Antibody Fv mutations at the surface of nucleoid-associated protein THTE_2680

The antibody covered a patch of THTE_2680, a nucleoid-associated protein from Planctomycetota, where a glycine-rich loop met exposed leucines bordered by charged side chains. All structures and binding outcomes described here were computed, not measured.

Target sequence: MLKELAQLTALLRNAKDISEKLEGVMARLKEERIVGSAGGGLVKVEVDGLADPRRVTIEPALLKPEDKDLLEELLVGAMRDAIQKARERHMQLVTEFTGGLPLPGLDIFSKFLGTTE

Starting Fv: VH: EVQLQESGPSLVKPSQTLSLTCSVTGDSVTSSSWSWIRKFPGNKLEYMGYIDYEGDTYYHPSLKSRISITRDTSKNQYYLQLNSVTTEDTATYYCARLFGLYWGQGTSVTVSS VL: DIVLTQSPATLSVTPGDSVSLSCRASQSVNKNLHWYQQKSHESPRLLIKYTRHRNSGIPSRFSGSGSGTDFTLSINSVETEDFGMYFCQQNQEYPYTFGGGTKLEIK

Modelled complex:
């Protein structure tokens, strides 16, 4: 009874330590501001480190009806760039927390959880 | 309407520093990225570098050791400084918005003794 | 650096002819390819941005096409005001680069 409870308690403490590290990474990523761009700066998208969108900036010369398709393409490109940079920052921060050993589950969790985290 | 105008010396001696000014009207120098482009004799164009809206700079690798692009928000201007020029730096120099959305009229610079 | 090769180097035509100018990239630039016109004693002027999008004020006789590594600027029914130099430019990756140009001249 007591030996089995002590083993269970140690298991739960290890799970709590991992959870606290994950919460720390997530909290720090939420404070990051990352800018993706397309078109050499024609469109910029700002996200946080969890890829939650914060701001879009569009070159005013691009706001004409004849450029609608171009604007739509550049928005996709800037979003893709911002998300990729957020993922790279995520992996960098995880690597810093683990001393250079990646935690594969954090990247998978980010994909599964999307923007809910 | 955004307009750009280059100004500076038309003649510079070898080993000296070329300094050019681009005056921007119709928008703020902090609202966009601004570049320097030059056209050599023989119609070859080179994208020298740019300063982005945050003030970060990006330079052509071949020029990185001697180029500087800066800006002054109070004067709505940005600048090119090219150190240690040679006769191979003889060109028409243009300022431009972004990758080339709008261009200045250009200023001809000769590097000669 | 991405090398852009323009051909032909010179194209001699009569006003009213239709022409195509080629720009080939050494690696994919996706759609990040732009076309400029430069007439004698003038600054370059952006004609076509992002492969096919005419810039404001550019006549409909100018059009662009292509993707990846092969790009074309087409001019339907060349006018006397169209003679000059034409350059392509990529901004897919830094340093941004220009092609060597095509001179469009009167035959």
């Amino acid at each position: 009874m007591l030996k089995e409870l002590a083993q269970l308690t140690a298991l739960l403490r290890n799970a709590k330590d991992i959870s606290e590290k994950l919460e720390g990474v997530m909290a720090r990523l939420k404070e990051e501001r990352i800018v993706g761009s397309a078109g050499g700066g024609l469109v910029k998208v700002e996200v946080d480190g969890l890829a939650d969108p914060r701001r879009v900036t569009i070159e005013p010369a691009l706001l004409k009806p004849e450029d609608k398709d171009l604007l739509e393409e550049l928005l996709v490109g800037a979003m893709r760039d911002a998300i990729q940079k957020a993922r790279e920052r995520h992996m960098q921060l995880v690597t810093e927390f683990t001393g250079g050993l990646p935690l594969p589950g954090l990247d998978i969790f980010s994909k599964f959880l999307g923007t809910t985290e | 309407e955004v307009q750009l105008q280059e100004s500076g010396p038309s003649l510079v001696k070898p080993s000296q520093t070329l300094s050019l000014t681009c005056s921007v009207t119709g928008d703020s120098v902090t609202s966009s990225s601004w570049s320097w482009i030059r056209k050599f004799p023989g119609n070859k164009l080179e994208y020298m570098g740019y300063i982005d809206y945050e003030g970060d700079t990006y330079y052509h690798p071949s020029l990185k050791s001697r180029i500087s692009i800066t800006r002054d928000t109070s004067k709505n201007q940005y600048y090119l400084q090219l150190n240690s020029v040679t006769t191979e730096d003889t060109a028409t120099y243009y300022c431009a918005r972004l990758f080339g959305l709008y261009w200045g009229q250009g200023t001809s610079v000769t590097v000669s003794s | 650096d991405i090398v852009l090769t323009q051909s032909p180097a010179t194209l001699s035509v009569t006003p009213g002819d239709s022409v195509s100018l080629s720009c080939r990239a050494s690696q994919s630039v996706n759609k990040n390819l732009h076309w400029y016109q430069q007439k004698s004693h003038e600054s370059p002027r952006l004609l076509i941005k992002y492969t096919r999008h005419r810039n404001s004020g550019i006549p409909s006789r100018f059009s662009g096409s292509g993707s990846g590594t092969d790009f074309t600027l087409s001019i339907n029914s060349v006018e006397t005001e169209d003679f000059g130099m034409y350059f392509c430019q990529q901004n897919q990756e830094y340093p941004y680069t220009f092609g060597g140009g095509t001179k469009l001249e009167i035959k």

Antibody residues are marked HC (heavy chain) or LC (light chain) and numbered sequentially along each chain; unmarked residues belong to the target. Initially, CDR-H3 lay against L42 and E59, while CDR-L2 covered G39, L70 and L74. Each candidate was made from the running best and compared with it.

1. With LC K31N, R52Y, H53V and N91H, the candidate was predicted to bind more weakly and was dropped. It could not be placed reliably on the target. LC K31 in CDR-L1 had formed a salt bridge with E73, and LC R52 lay near D69 and E73, so removing positive charge beside these acids may have contributed.

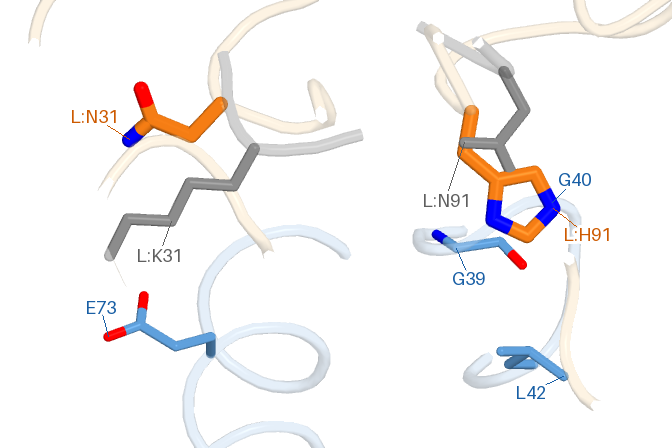
LC N91H and K31N near target G39, G40 and E73, with old side chains gray, new ones orange and target residues blue. Throughout, dashed lines are the polar contacts of just the one model drawn; the text goes by what most predictions agree on, which may be fewer bonds.

2. Combining HC Y53R and L98M with LC K49P and Y50L gave far weaker predicted binding. No dependable pose emerged. The framework residue LC K49 had paired with D67, and LC Y50 had hydrogen-bonded to the G39 backbone. Neither proline nor leucine has a side chain capable of those interactions, although no single mutation could be blamed.

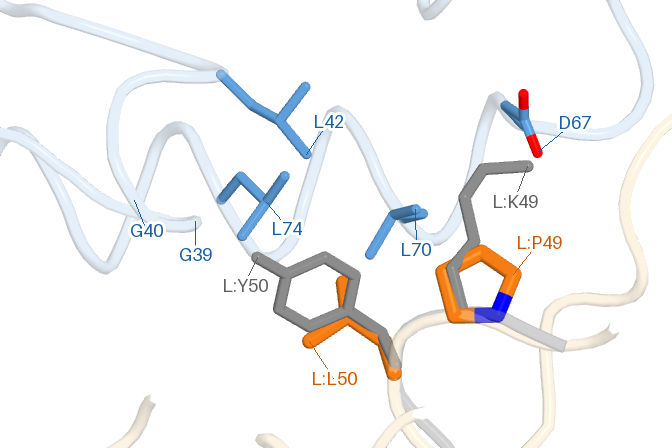
LC Y50L and K49P near target G39, D67 and L70, with the variant laid onto the earlier pose.

3. LC Y50W, in CDR-L2, was predicted to bind more tightly and became the running best. Tryptophan gave up the hydrogen bond to G39 but kept contact with G39, L42, L70 and L74 and also reached L62. HC L98 gained contact with A61. Broader coverage of the leucines probably outweighed the lost bond.

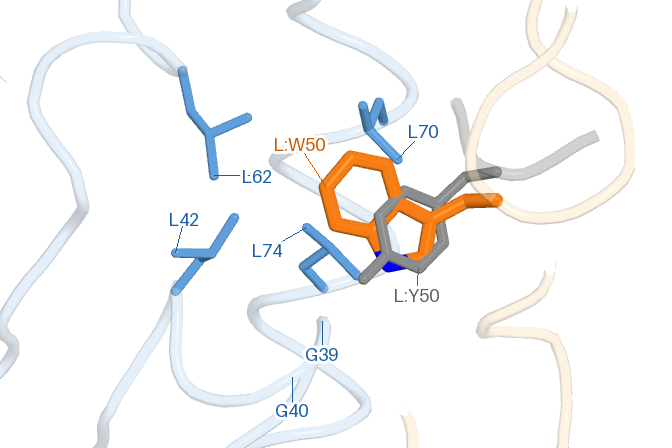
LC Y50W among target G39, L42, L62, L70 and L74.

4. HC Y102H, in CDR-H3, also tightened predicted binding and was carried forward. The tyrosine had hydrogen-bonded to K64, whereas histidine made no lasting target contact. The contacts did not explain the gain.

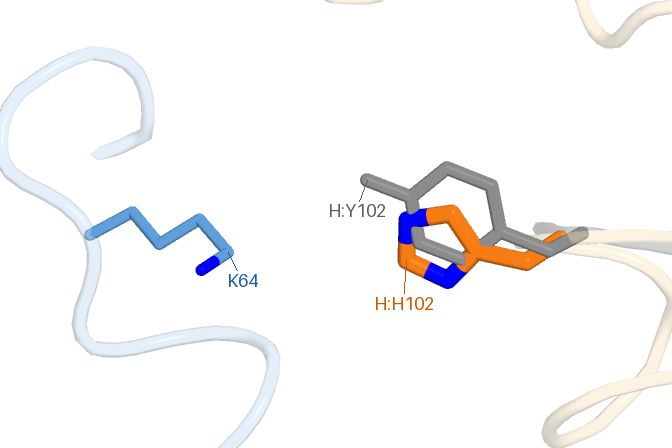
HC Y102H beside target K64.

5. A candidate bearing HC S31L and S32V with LC R52K and N91T was predicted to bind far more weakly. Its position on the target was uncertain. In the running best, HC S32 hydrogen-bonded to E59, LC R52 paired with E73, and LC N91 bonded to the G39 backbone. Valine lacks serine's hydroxyl, and the other polar contacts may have depended on side-chain reach.

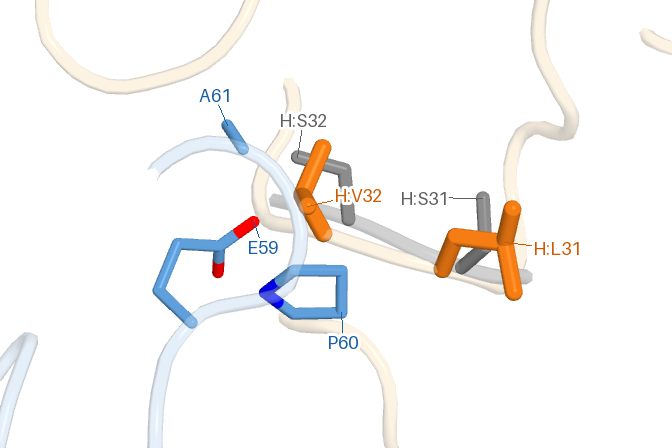
HC S32V and S31L near target E59, P60 and A61, with the variant laid onto the earlier pose.

6. The reversion LC W50Y weakened predicted binding, so tryptophan stayed. Tyrosine recovered the G39 hydrogen bond but no longer reached L62, and LC N32 lost contact with G39. This again suggested that the larger ring's nonpolar coverage was worth more than the bond.

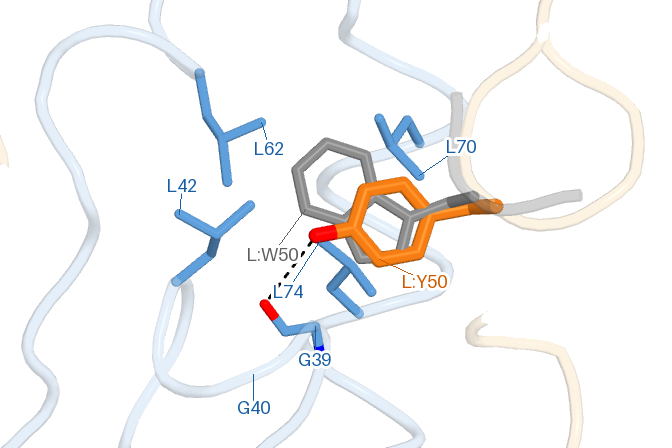
LC W50Y with target G39, L62 and the neighboring leucines.

7. Together, HC S31N, F99L and L101D and LC H53Y were predicted to bind more tightly, and all were retained. In CDR-H3, HC D101 formed a salt bridge with K64 where leucine had only grazed A61, and HC L99 contacted A61 and L62 where phenylalanine had contacted L42. LC Y53 kept histidine's hydrogen bond to E73 and L70 contact while also lying against D69 and E73. HC N31 remained peripheral. Charge pairing and wider packing plausibly helped, but no mutation was isolated.

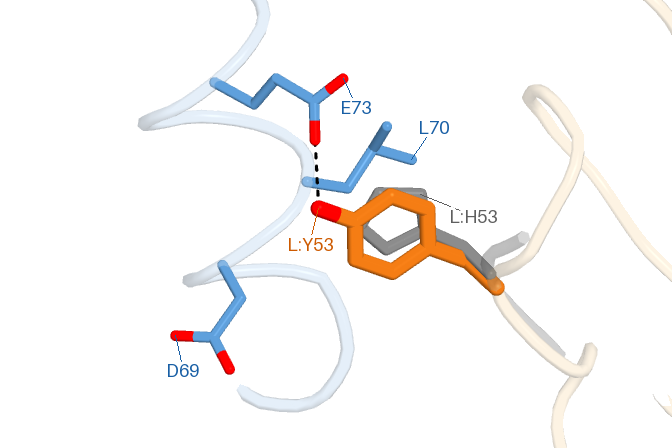
LC H53Y against target D69, L70 and E73.

8. In this new background, LC W50Y was again predicted to bind more weakly and was set aside. Tyrosine contacted L70, E73 and L74 but lost G39, L42 and L62. The HC D101 bridge to K64 also disappeared. New salt bridges from HC D52 to K44 and LC K31 to E73 apparently did not compensate.

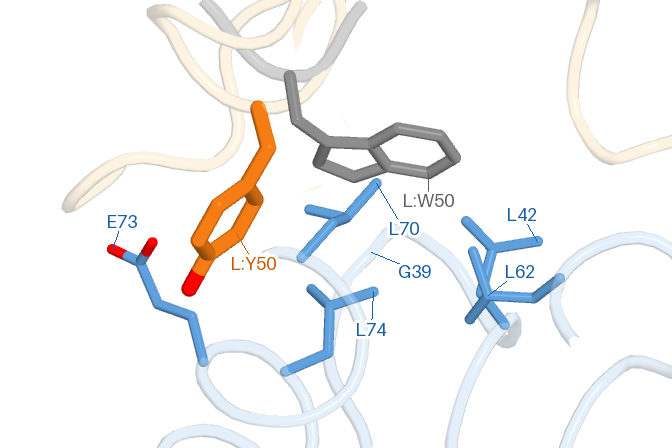
LC W50Y near target L42, L62, L70, E73 and L74.

9. HC N31V and Y53M with LC W50M and N91Q left predicted binding about the same and were not adopted. LC M50 retained only the L70 and L74 contacts, while LC Q91 preserved the bond to G39. HC V31 settled against P60, HC M53 touched T57 and E59, and HC L99 exchanged L62 for L42. Heavy-chain gains may have offset the loss of the ring.

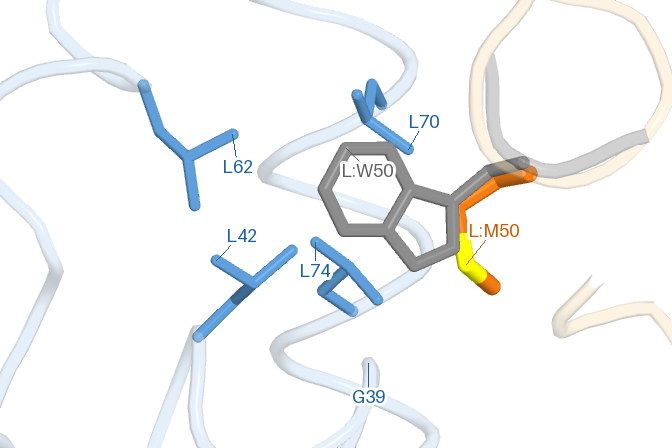
LC W50M facing target G39, L42, L62, L70 and L74.

10. For HC R97H and L99I with LC W50L and Y53L, the prediction was far weaker binding. LC L50 did not reach G39, L42 or L62, and LC L53 lost the E73 hydrogen bond and the D69 contact. HC H97 barely reached A61, and the HC D101 salt bridge was lost. Although HC I99 added L42, aliphatic side chains seemed poor substitutes for the CDR-L2 rings in this combination.

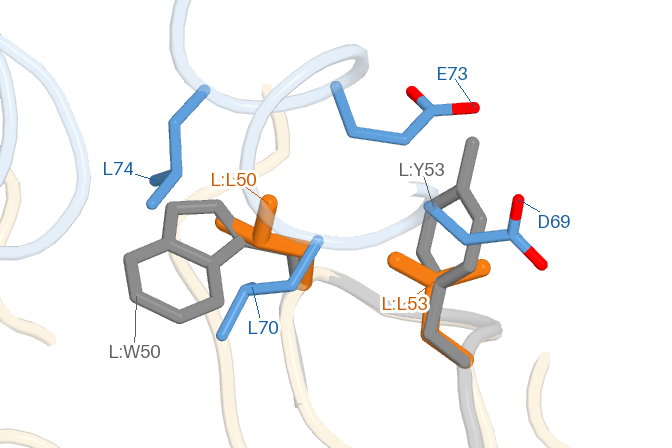
LC W50L and Y53L near target D69, L70, E73 and L74, with the old binder laid onto the new pose.

11. LC Q92E, in CDR-L3, made no appreciable difference to predicted binding and was not kept. Neither side chain engaged the target steadily, so the added charge presumably had no partner.

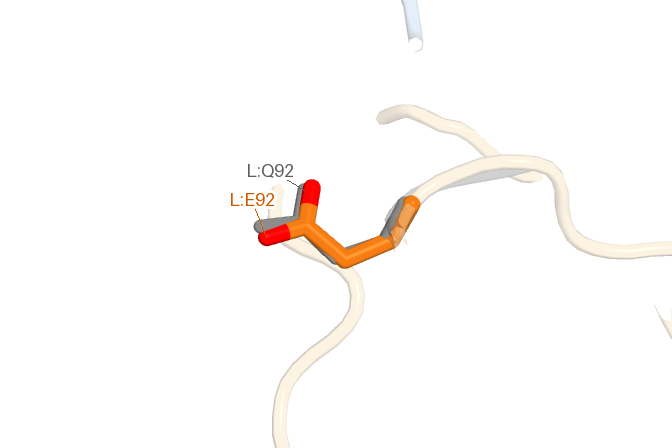
LC Q92E, with no target residue close enough to be drawn.

12. The candidate with LC W50Y, S56R, Y94W and Y96W was predicted to bind more tightly and became the running best. LC Y50 regained the G39 hydrogen bond and gave up L42 and L62, both now covered by HC L99. LC R56 lay against E66, which serine had only brushed, placing positive charge by an acid. LC W94 made no steady contact, and LC W96 lost tyrosine's bond to the G40 backbone. Because LC W50Y alone had been unfavorable, the gain probably depended on the accompanying mutations.

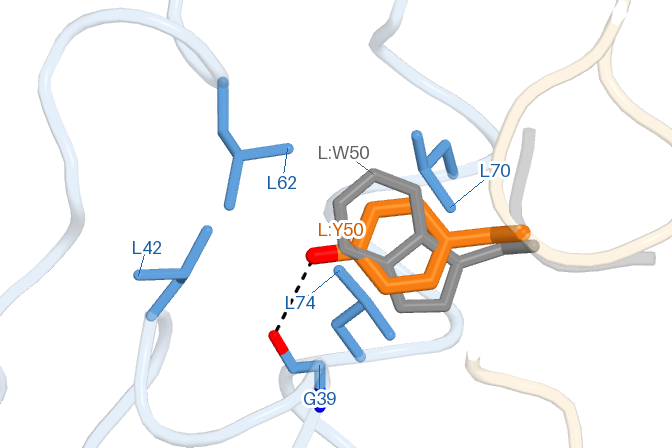
LC W50Y amid target G39, L42, L62, L70 and L74.

13. With HC S32G in CDR-H1, predicted binding was essentially unchanged, and serine was retained. Both residues only skimmed E59 and P60. Elsewhere, the HC D101 bridge to K64 was lost, but so was the like-charge approach of LC K49 to K64, and HC S33 gained a backbone hydrogen bond to E59. These shifts may have canceled out.

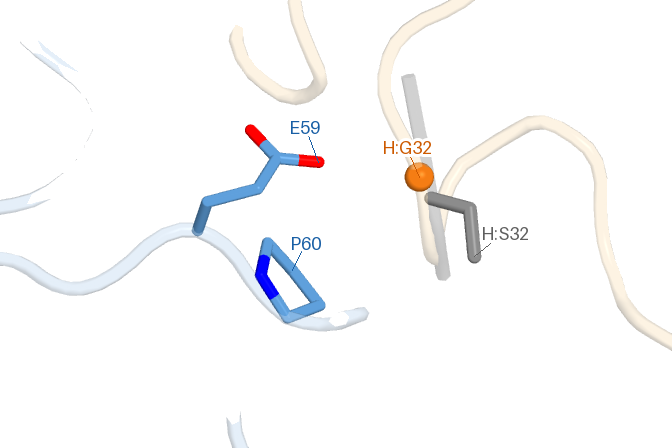
HC S32G next to target E59 and P60.

14. HC S33I, Y53F and L99M with LC N32R were predicted to bind far more weakly. The complex could not be modeled with confidence. Isoleucine removed the HC S33 hydroxyl available for bonding to E59, and arginine added bulk where LC N32 had sat against G39. Either could have disturbed the fit.

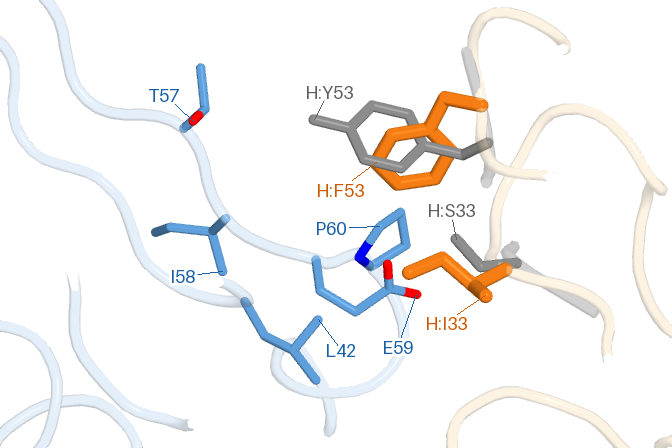
HC Y53F and S33I near target T57, E59 and P60, with the variant laid onto the earlier pose.

15. Far weaker binding was also predicted for HC S32A, S33Y and Y53N with LC K49D. The pose shifted. LC D49 still touched L70 and removed the like-charge pairing with K64, but forfeited the D67 salt bridge. HC Y33 lay against E59 and P60 without serine's hydrogen bond, HC N53 barely reached P60, and LC Y50 lost its bond to G39. These losses probably outweighed the relief of repulsion.

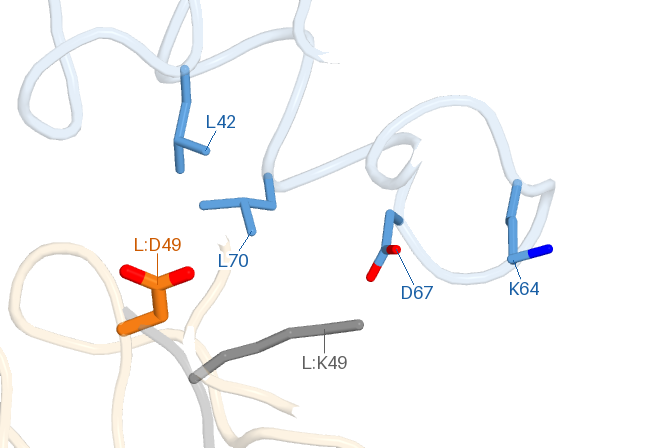
LC K49D near target K64, D67 and L70.

16. HC L99F and D101E with LC Y50R and N91R gave a candidate predicted to bind far more weakly. No reliable placement was found. The arginines replaced residues that had hydrogen-bonded to the G39 backbone, plausibly crowding the loop and bringing charge against the leucines. The effects of the heavy-chain mutations could not be separated.

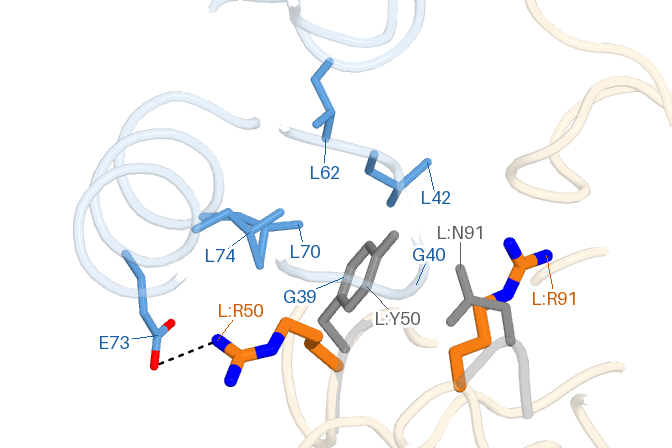
LC Y50R and N91R near target G39, G40, L42, L70 and L74.

Candidate 12 was the best overall, with a confidently modeled interface and far tighter predicted binding than the start. It carried HC S31N, F99L, L101D and Y102H and LC H53Y, S56R, Y94W and Y96W.

Final Fv: VH: EVQLQESGPSLVKPSQTLSLTCSVTGDSVTNSSWSWIRKFPGNKLEYMGYIDYEGDTYYHPSLKSRISITRDTSKNQYYLQLNSVTTEDTATYYCARLLGDHWGQGTSVTVSS VL: DIVLTQSPATLSVTPGDSVSLSCRASQSVNKNLHWYQQKSHESPRLLIKYTRYRNRGIPSRFSGSGSGTDFTLSINSVETEDFGMYFCQQNQEWPWTFGGGTKLEIK

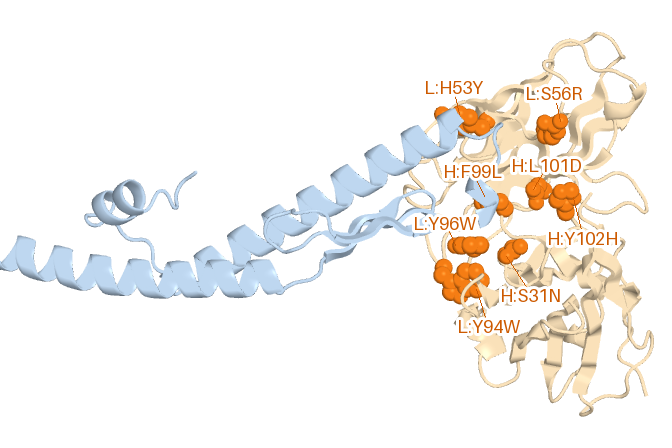
The final complex, with the target pale blue, the binder pale orange and side chains differing from the start as orange spheres.

Overall, the predictions favored nonpolar coverage of the target's leucines, surrounded by matched polar contacts. Leucines at HC 98 and 99 covered L42, A61 and L62 between them, while an aromatic ring at LC 50 covered L70 and L74. Tryptophan was preferred there in isolated comparisons, though tyrosine served in the best combination and joined LC N91 in bonding to the G39 backbone.

Around this core, the favored design met E59 with a small hydrogen-bond donor at HC 33 and a ring at HC 53, and K64 with aspartate at HC 101. It faced the acidic stretch from E66 to E73 with basic residues at LC 49, 52 and 56 and tyrosine at LC 53. The predictions argued against arginines beside the glycine loop, replacing both CDR-L2 rings with leucine, bulky residues at HC 33 and loss of the LC K49 charge, although each of these warnings came from mutations tested in groups.